# Substitutions in a nanobody against a Sphingomonas DUF4160 protein

The target is a DUF4160 domain-containing protein from Sphingomonas.

Target sequence: MPTVIIIDGIRIEIYTDDHPPPHFHVKAGGMRAKFDISTGELLQGSLDKRSMRKVRQWMRFNGDLLMQVWISSRPR

Starting nanobody, numbered sequentially along the chain: QVQLVESGGGLVQAGGSLRLSCAASGYTSGIYKMGWFRQAPGKEREGVAAMYWSSGSTLYADSVKGRFTISRDKGKNTVYLQMDSLKPEDTATYYCAALERISDSLYLYHWGQGTQVTVSS

Computed backbone of the complex, before any changes:
Amino acid sequence: MPTVIIIDGIRIEIYTDDHPPPHFHVKAGGMRAKFDISTGELLQGSLDKRSMRKVRQWMRFNGDLLMQVWISSRPR
Amino acid sequence: QVQLVESGGGLVQAGGSLRLSCAASGYTSGIYKMGWFRQAPGKEREGVAAMYWSSGSTLYADSVKGRFTISRDKGKNTVYLQMDSLKPEDTATYYCAALERISDSLYLYHWGQGTQVTVSS
Repeated sequence: MPTVIIIDGIRIEIYTDDHPPPHFHVKAGGMRAKFDISTGELLQGSLDKRSMRKVRQWMRFNGDLLMQVWISSRPR
Repeated sequence: QVQLVESGGGLVQAGGSLRLSCAASGYTSGIYKMGWFRQAPGKEREGVAAMYWSSGSTLYADSVKGRFTISRDKGKNTVYLQMDSLKPEDTATYYCAALERISDSLYLYHWGQGTQVTVSS
């Protein structure tokens, strides 16, 4: 089961035991994308322009939460 | 559900101060982090300040460090933003935000309706 964060109509998912680099998945408006947690780089997929802006602004201020969830979703 | 009500916005001269308040009500036991974002016309909403609810640890955007201070009254589920040395570029709608941990695997952001801060030169 992924950890899910819902912000302003955007669904962010971080999957258990996913392989590096640390990343999260975004679902918005029927579109999907994958982002690097550390760099903010779009790794795969796309989002509409408005959703892309929302994600980038949110992740600038919440990178520590994203990484914390990634780390806690790892087997020991 | 968590409801957020902001207050304290207004018009102020550059160099002045304002204090924003945000009271959380409803089902508040899961609040993980509270804070403030802002959005100026034609710009993206950006983070300003936040506080982790259990620890009291804070974070600030670089543009407001040393001028803005986030604080709380944990008993009232209220967060405050003291804004000093205000500049015209601080003009924006300020939104209270609360991150709720609903379960080990589900987080939900809640937003207030916003309060306007206008800083005149």

All structures and effects described here come from a model and have not been checked by experiment.

## Y107D/Y109L

Predicted binding is sharply reduced for Y107D/Y109L, and the model cannot place the mutant reliably. In the starting design, both CDR3 tyrosines make backbone hydrogen bonds to a target strand, at V4 and I6. Y107 also rests against the target's T3, I5 and L65, while Y109 covers I7, W58 and N62 and hydrogen-bonds to N62. Aspartate is probably a poor match for the greasy surroundings of 107, though this pair cannot separate the two effects.

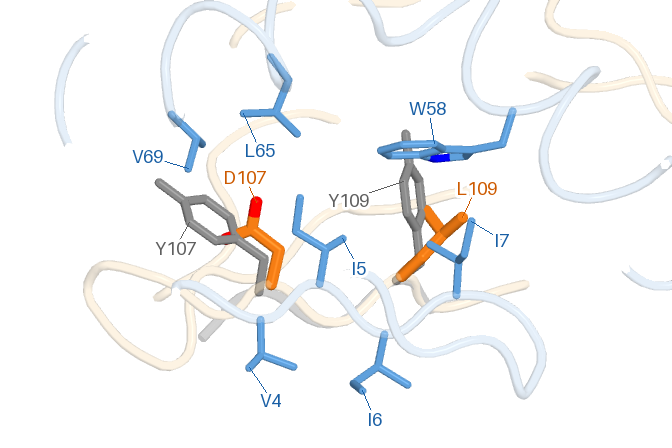
Y107D/Y109L laid onto the earlier pose near target I5, I7, W58 and L65, with old side chains gray, new ones orange and target residues blue. Only one of the repeated predictions is pictured each time, with dashes for its possible hydrogen bonds; only those that persist from model to model count as bonds in the text.

## S105H

The modelled interface improves with S105H. This CDR3 position keeps its backbone hydrogen bond to target V4, and the histidine ring reaches target M1, which serine did not. Framework W111 also settles against target I7. The added packing plausibly secures the strand pairing, and this mutant becomes the template.

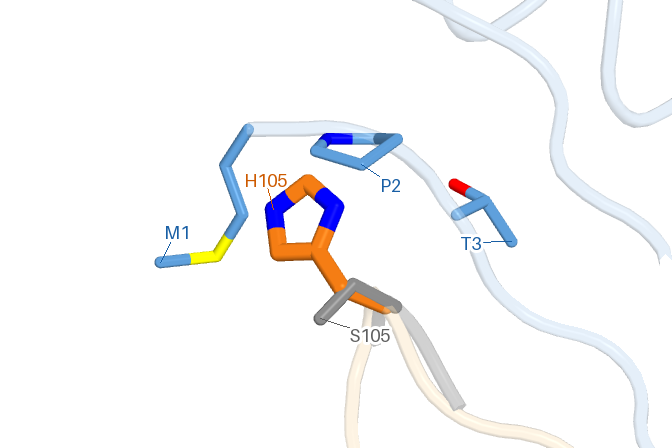
S105H beside target M1, P2 and T3.

## L106M/Y107R

L106M/Y107R ranks far lower than the template and has no dependable pose. These CDR3 residues normally cover the target's V4 (L106) and T3 and I5 (Y107). Methionine is a mild change, so the likelier problem is a charged arginine replacing a ring against I5. The substitutions are dropped.

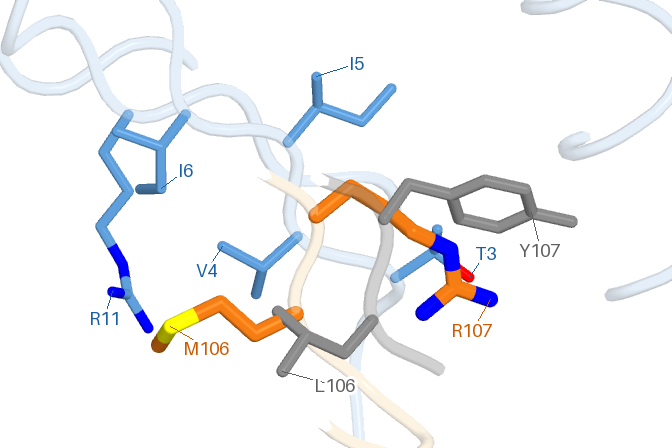
L106M/Y107R along target T3, V4, I5 and I6.

## A50I/D104S/L106V

Computed binding goes down steeply with A50I/D104S/L106V, leaving the pose uncertain. In the template, CDR2's A50 sits against F61 on a target helix, while in CDR3, D104 grazes target T3 and L106 covers V4. Isoleucine might crowd F61, or valine might fall short of V4, but neither is tested alone.

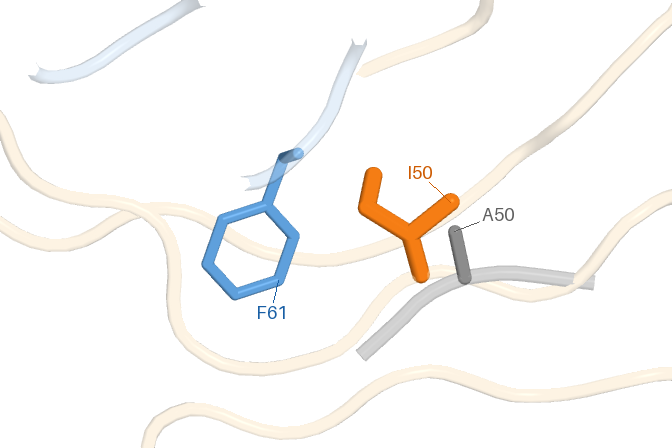
A50I next to target F61.

## L99F/L108N

The CDR3 pair L99F/L108N is predicted to be very harmful. F99 gains packing against target I5 and L65, where leucine only brushed L65. However, N108 nearly loses the contact that leucine made with target I6, and framework E44 leaves target R53. Trading a hydrophobic partner of I6 for a small amide may cost more than the new ring returns.

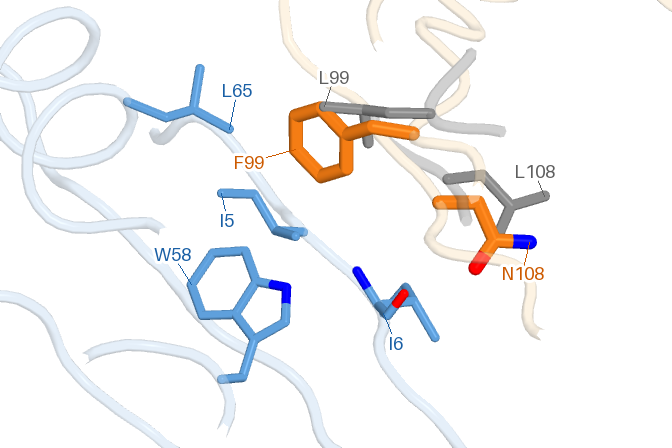
L99F/L108N among target I5, I6, W58 and L65.

## H105W/Y107I/L108I

With H105W/Y107I/L108I the modelled interface deteriorates badly, and no convincing pose emerges. The original CDR3 side chains cover target M1, T3, I5 and I6. Isoleucine generally suits strands, so the result suggests that side-chain shape matters as well as hydrophobicity, without showing which position is responsible.

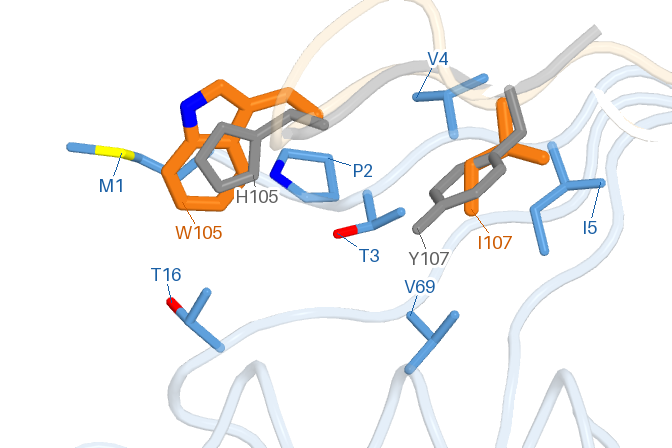
H105W and Y107I near target M1, T3, V4 and I5.

## L59V/L106I/L108E

L59V/L106I/L108E ranks lower, and the template stays. In CDR2, V59 retains leucine's contact with target F61. In CDR3, I106 makes only glancing contact with target V4, and E108 still lies against I6 but brings a charge to that nonpolar side chain. Either CDR3 change could account for the decline.

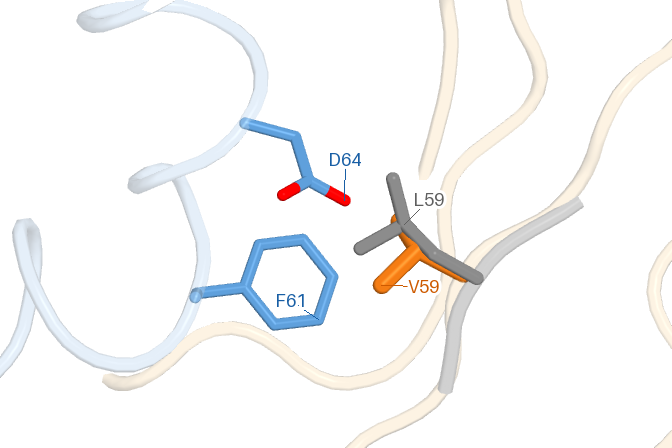
L59V near target F61 and D64.

## L59V/Y109L

Predicted binding is greatly improved by L59V/Y109L. V59 again sits against target F61. L109 keeps the backbone hydrogen bond to target I6 and the packing on I7, but gives up tyrosine's contacts with W58 and N62. Nanobody W111 trades its contact with target I7 for a hydrogen bond to D8, while nanobody Y32 and F37 lose their links to Q68 and W58, respectively.

With so much lost, the contacts do not readily explain the gain; smaller side chains may simply let the surfaces seat better. Both substitutions enter the template. Each appeared in an earlier, lower-ranked mutant, which points suspicion at their companions there.

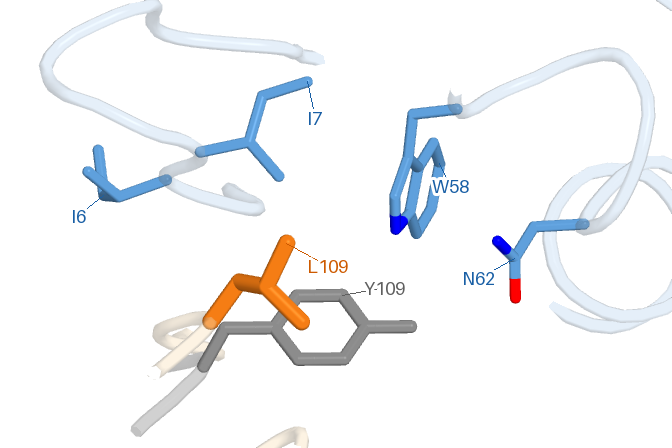
Y109L beside target I6, I7, W58 and N62.

## Y52V/Y107R

Y52V/Y107R sends computed binding far down, and the model finds no trustworthy arrangement. CDR2's Y52 only skims target D64, L65 and Q68 in the template, whereas Y107 lies firmly on T3 and I5. Arginine at 107 again accompanies a lost pose, consistent with this site disliking charge, although Y52V may contribute.

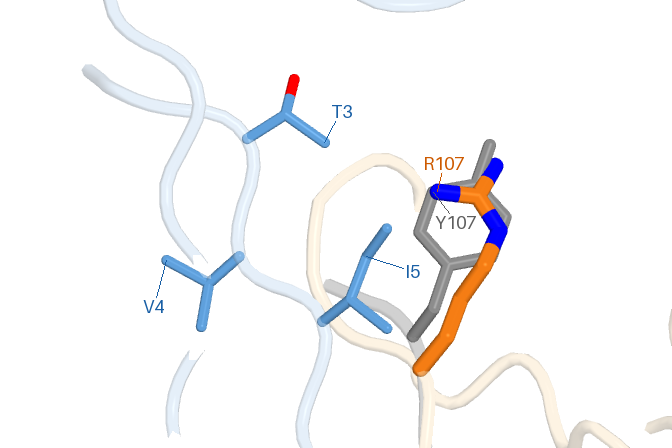
Y107R facing target T3, V4 and I5.

## Y52H/L108V

The Y52H/L108V mutant ranks well below the template. H52 has no lasting target contact, while V108 still meets target I6. Nanobody Y32 regains its hydrogen bond to target Q68, but framework F37 comes off F61. Y52 may help position the nanobody against the helices, though the shorter side chain at 108 could also matter.

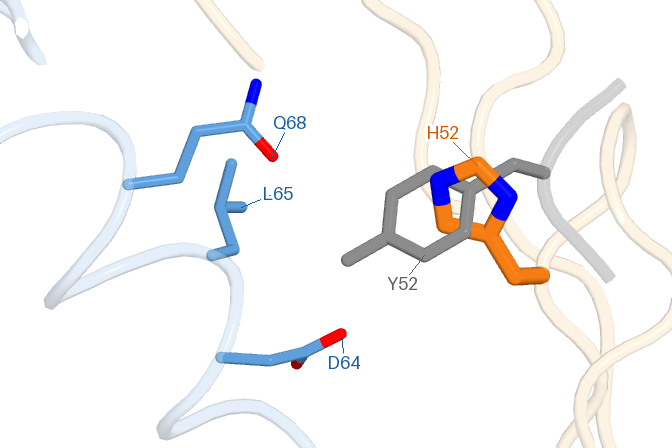
Y52H near target D64, L65 and Q68.

## V59K

On its own, V59K is predicted to be strongly harmful. The CDR2 lysine keeps valine's packing against target F61 and adds a hydrogen bond to the F61 backbone and a salt bridge to target D64. These contacts do not explain the drop. One possibility is that stripping water from the charge and ordering a long side chain cost more than the new bonds repay.

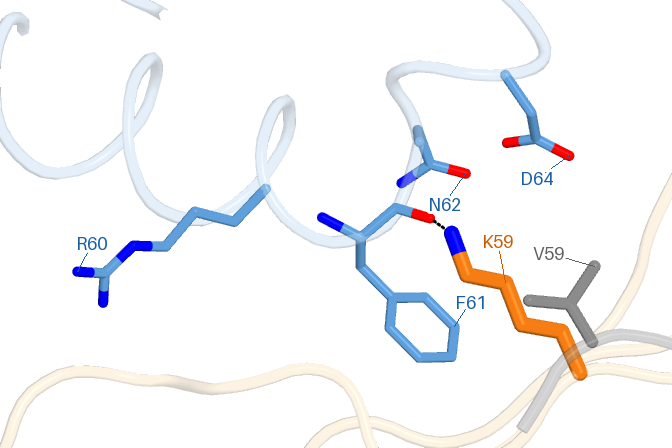
V59K with target R60, F61, N62 and D64.

## L99Y/L108R

Predicted binding is much reduced for L99Y/L108R, whose position on the target is unresolved. In the template, L99 lightly touches target I5 and L65, and L108 covers I6. As with L99F/L108N, a ring at 99 comes with a polar residue at 108, so crowding and the loss of a hydrophobic partner for I6 both remain possible causes.

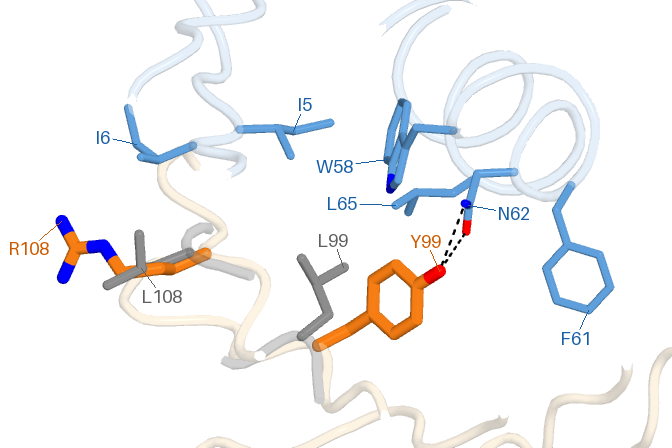
L99Y/L108R among target I5, I6, W58 and L65.

## Y32P/L99V

The modelled interface deteriorates markedly with Y32P/L99V. In CDR1, proline loses tyrosine's light contact with target L65 and Q68, while V99 now packs against W58 and L65. Nanobody K33 moves its hydrogen bond from target N62 to the F61 backbone, Y52 leans onto D64, and E44 leaves Q57. This reshuffling suggests a shifted fit, perhaps because proline constrains CDR1.

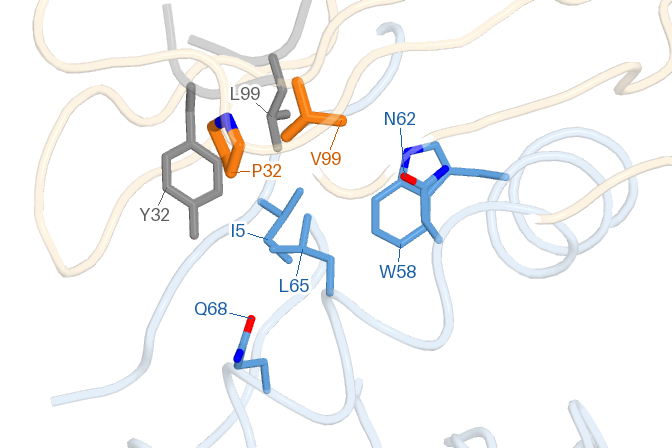
Y32P/L99V near target W58, N62, L65 and Q68.

## V59M/L106Y

V59M/L106Y ranks much lower. M59 still contacts target F61, and Y106 extends leucine's packing on target V4 to include I6. The contacts offer no clear reason for the loss, though both replacements are larger and may fit less comfortably.

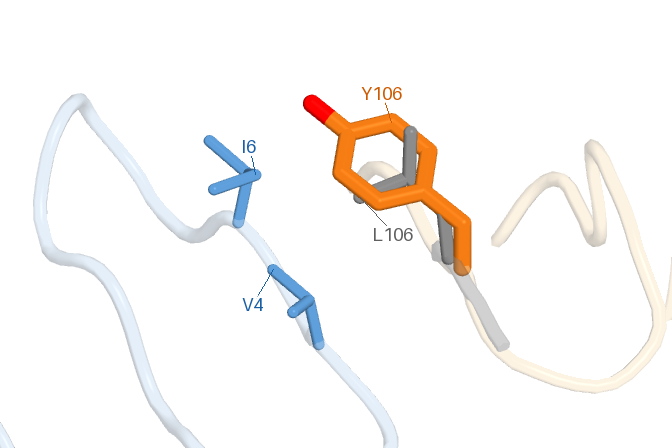
L106Y over target V4 and I6.

## D104E/Y107F/L108Y

Computed binding goes up with the CDR3 set D104E/Y107F/L108Y. E104 loses aspartate's faint contact with target T3. F107 preserves the packing on target T3 and I5 and the backbone hydrogen bonds to V4 and I6, and Y108 takes over the contact with I6.

Removing the hydroxyl at 107 may suit its nonpolar surroundings, and a ring at 108 may cover I6 more broadly. No single substitution can be credited, and all three join the template.

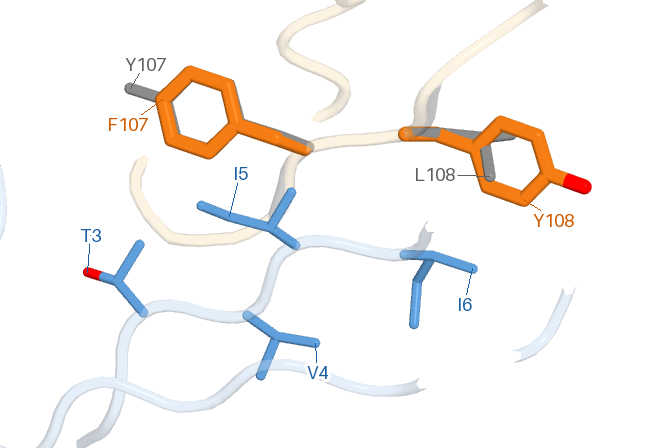
Y107F and L108Y along target T3, V4, I5 and I6.

## H105D/L106S/L109T

The prediction for H105D/L106S/L109T is a large loss of binding. Backbone pairing survives, but D105 loses histidine's packing on target M1 and its hydrogen bond to T3, and S106 hardly reaches V4. T109 stays against target I7 and adds a hydrogen bond to the I6 backbone.

Elsewhere, nanobody F37 leaves target F61, W111 releases D8, E44 switches its salt bridge from R60 to R53, and Y32 bonds to Q68. Backbone pairing appears insufficient without good side-chain coverage.

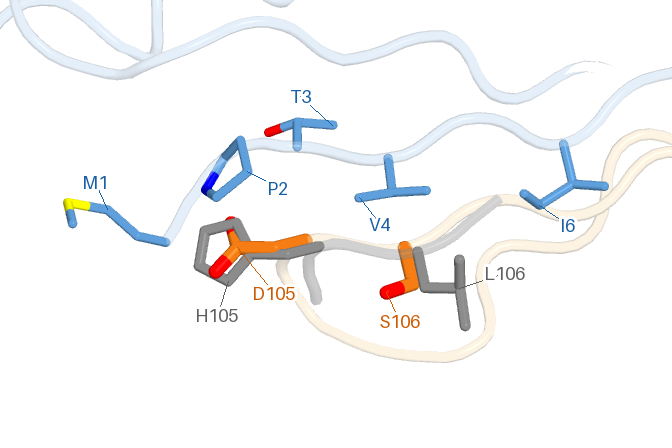
H105D and L106S beside target M1, T3, V4 and I6.

## Y32L/F107Y

Y32L/F107Y is predicted to do substantial harm. Y32 rests on target L65 in this template, and leucine scarcely reaches it. Y107 keeps phenylalanine's contacts, while framework E44 loses its salt bridge to target R60. Earlier templates accommodated Y107, so losing the CDR1 ring is a reasonable suspect, but the restored hydroxyl may share the blame.

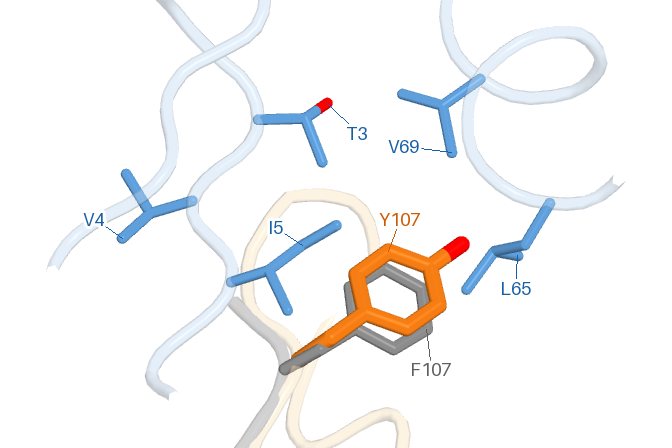
F107Y near target T3, I5, L65 and V69.

## Y52P

Y52P alone ranks far below the template. Proline loses tyrosine's light contact with target D64, L65 and Q68. Although nanobody Y32 gains a hydrogen bond to Q68, F37 leaves F61 and E44 loses both Q57 and R60. Valine and histidine at 52 also appeared only in much poorer mutants, suggesting that this tyrosine supports CDR2 or the binding orientation more than its slight contacts imply.

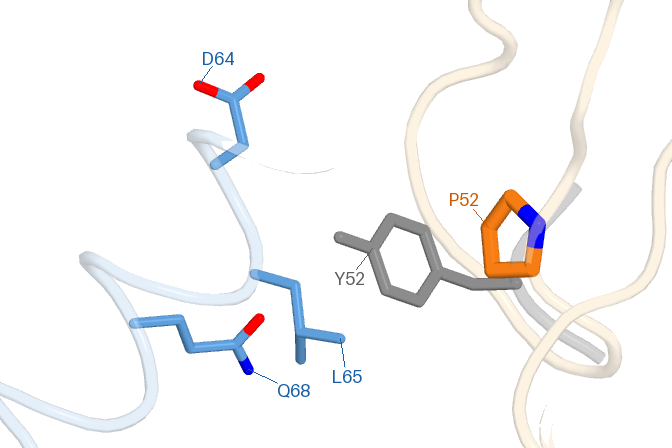
Y52P facing target D64, L65 and Q68.

## The resulting design

The best design overall carries L59V/D104E/S105H/Y107F/L108Y/Y109L. It ranks far higher than the starting nanobody, and its interface is predicted with confidence.

Final sequence: QVQLVESGGGLVQAGGSLRLSCAASGYTSGIYKMGWFRQAPGKEREGVAAMYWSSGSTVYADSVKGRFTISRDKGKNTVYLQMDSLKPEDTATYYCAALERISEHLFYLHWGQGTQVTVSS

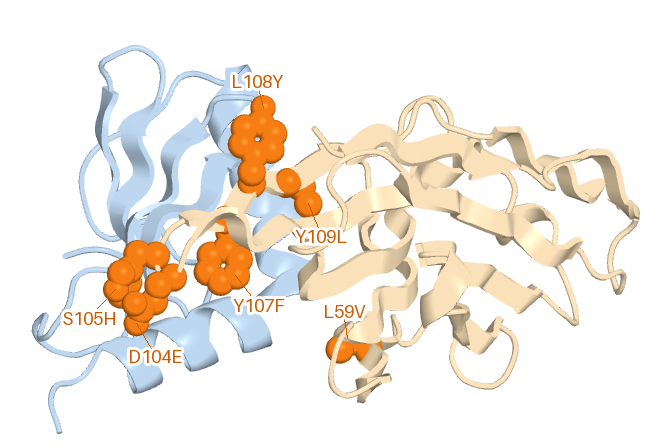
The final complex, with the target pale blue, the nanobody pale orange and side chains that differ from the start shown as orange spheres.

## What the predictions favor against this target

The predictions favor a CDR3 that pairs with the target's N-terminal strand, through backbone hydrogen bonds from 105, 107 and 109 to V4 and I6, and covers it with mostly nonpolar side chains. That means histidine at 105 for target M1 and T3, leucine at 106 for V4, an aromatic ring at 107 for T3 and I5, tyrosine or leucine at 108 for I6, and leucine at 109 for I7. Framework W111 adds a hydrogen bond to target D8.

On the helices, target F61 is best served by compact A50 and V59 together with framework F37. Nanobody Y32 covers target L65, K33 hydrogen-bonds to N62, and E44 pairs with R60. Y52 and L99 look worth keeping despite their light contacts.

The changes to avoid are lysine at 59 and proline at 52, each disfavored on its own. With less certainty, because they come in combinations, so are charged or small polar residues at 106 to 108 and replacements for Y32. An extra contact or salt bridge is no guarantee of better predicted binding here.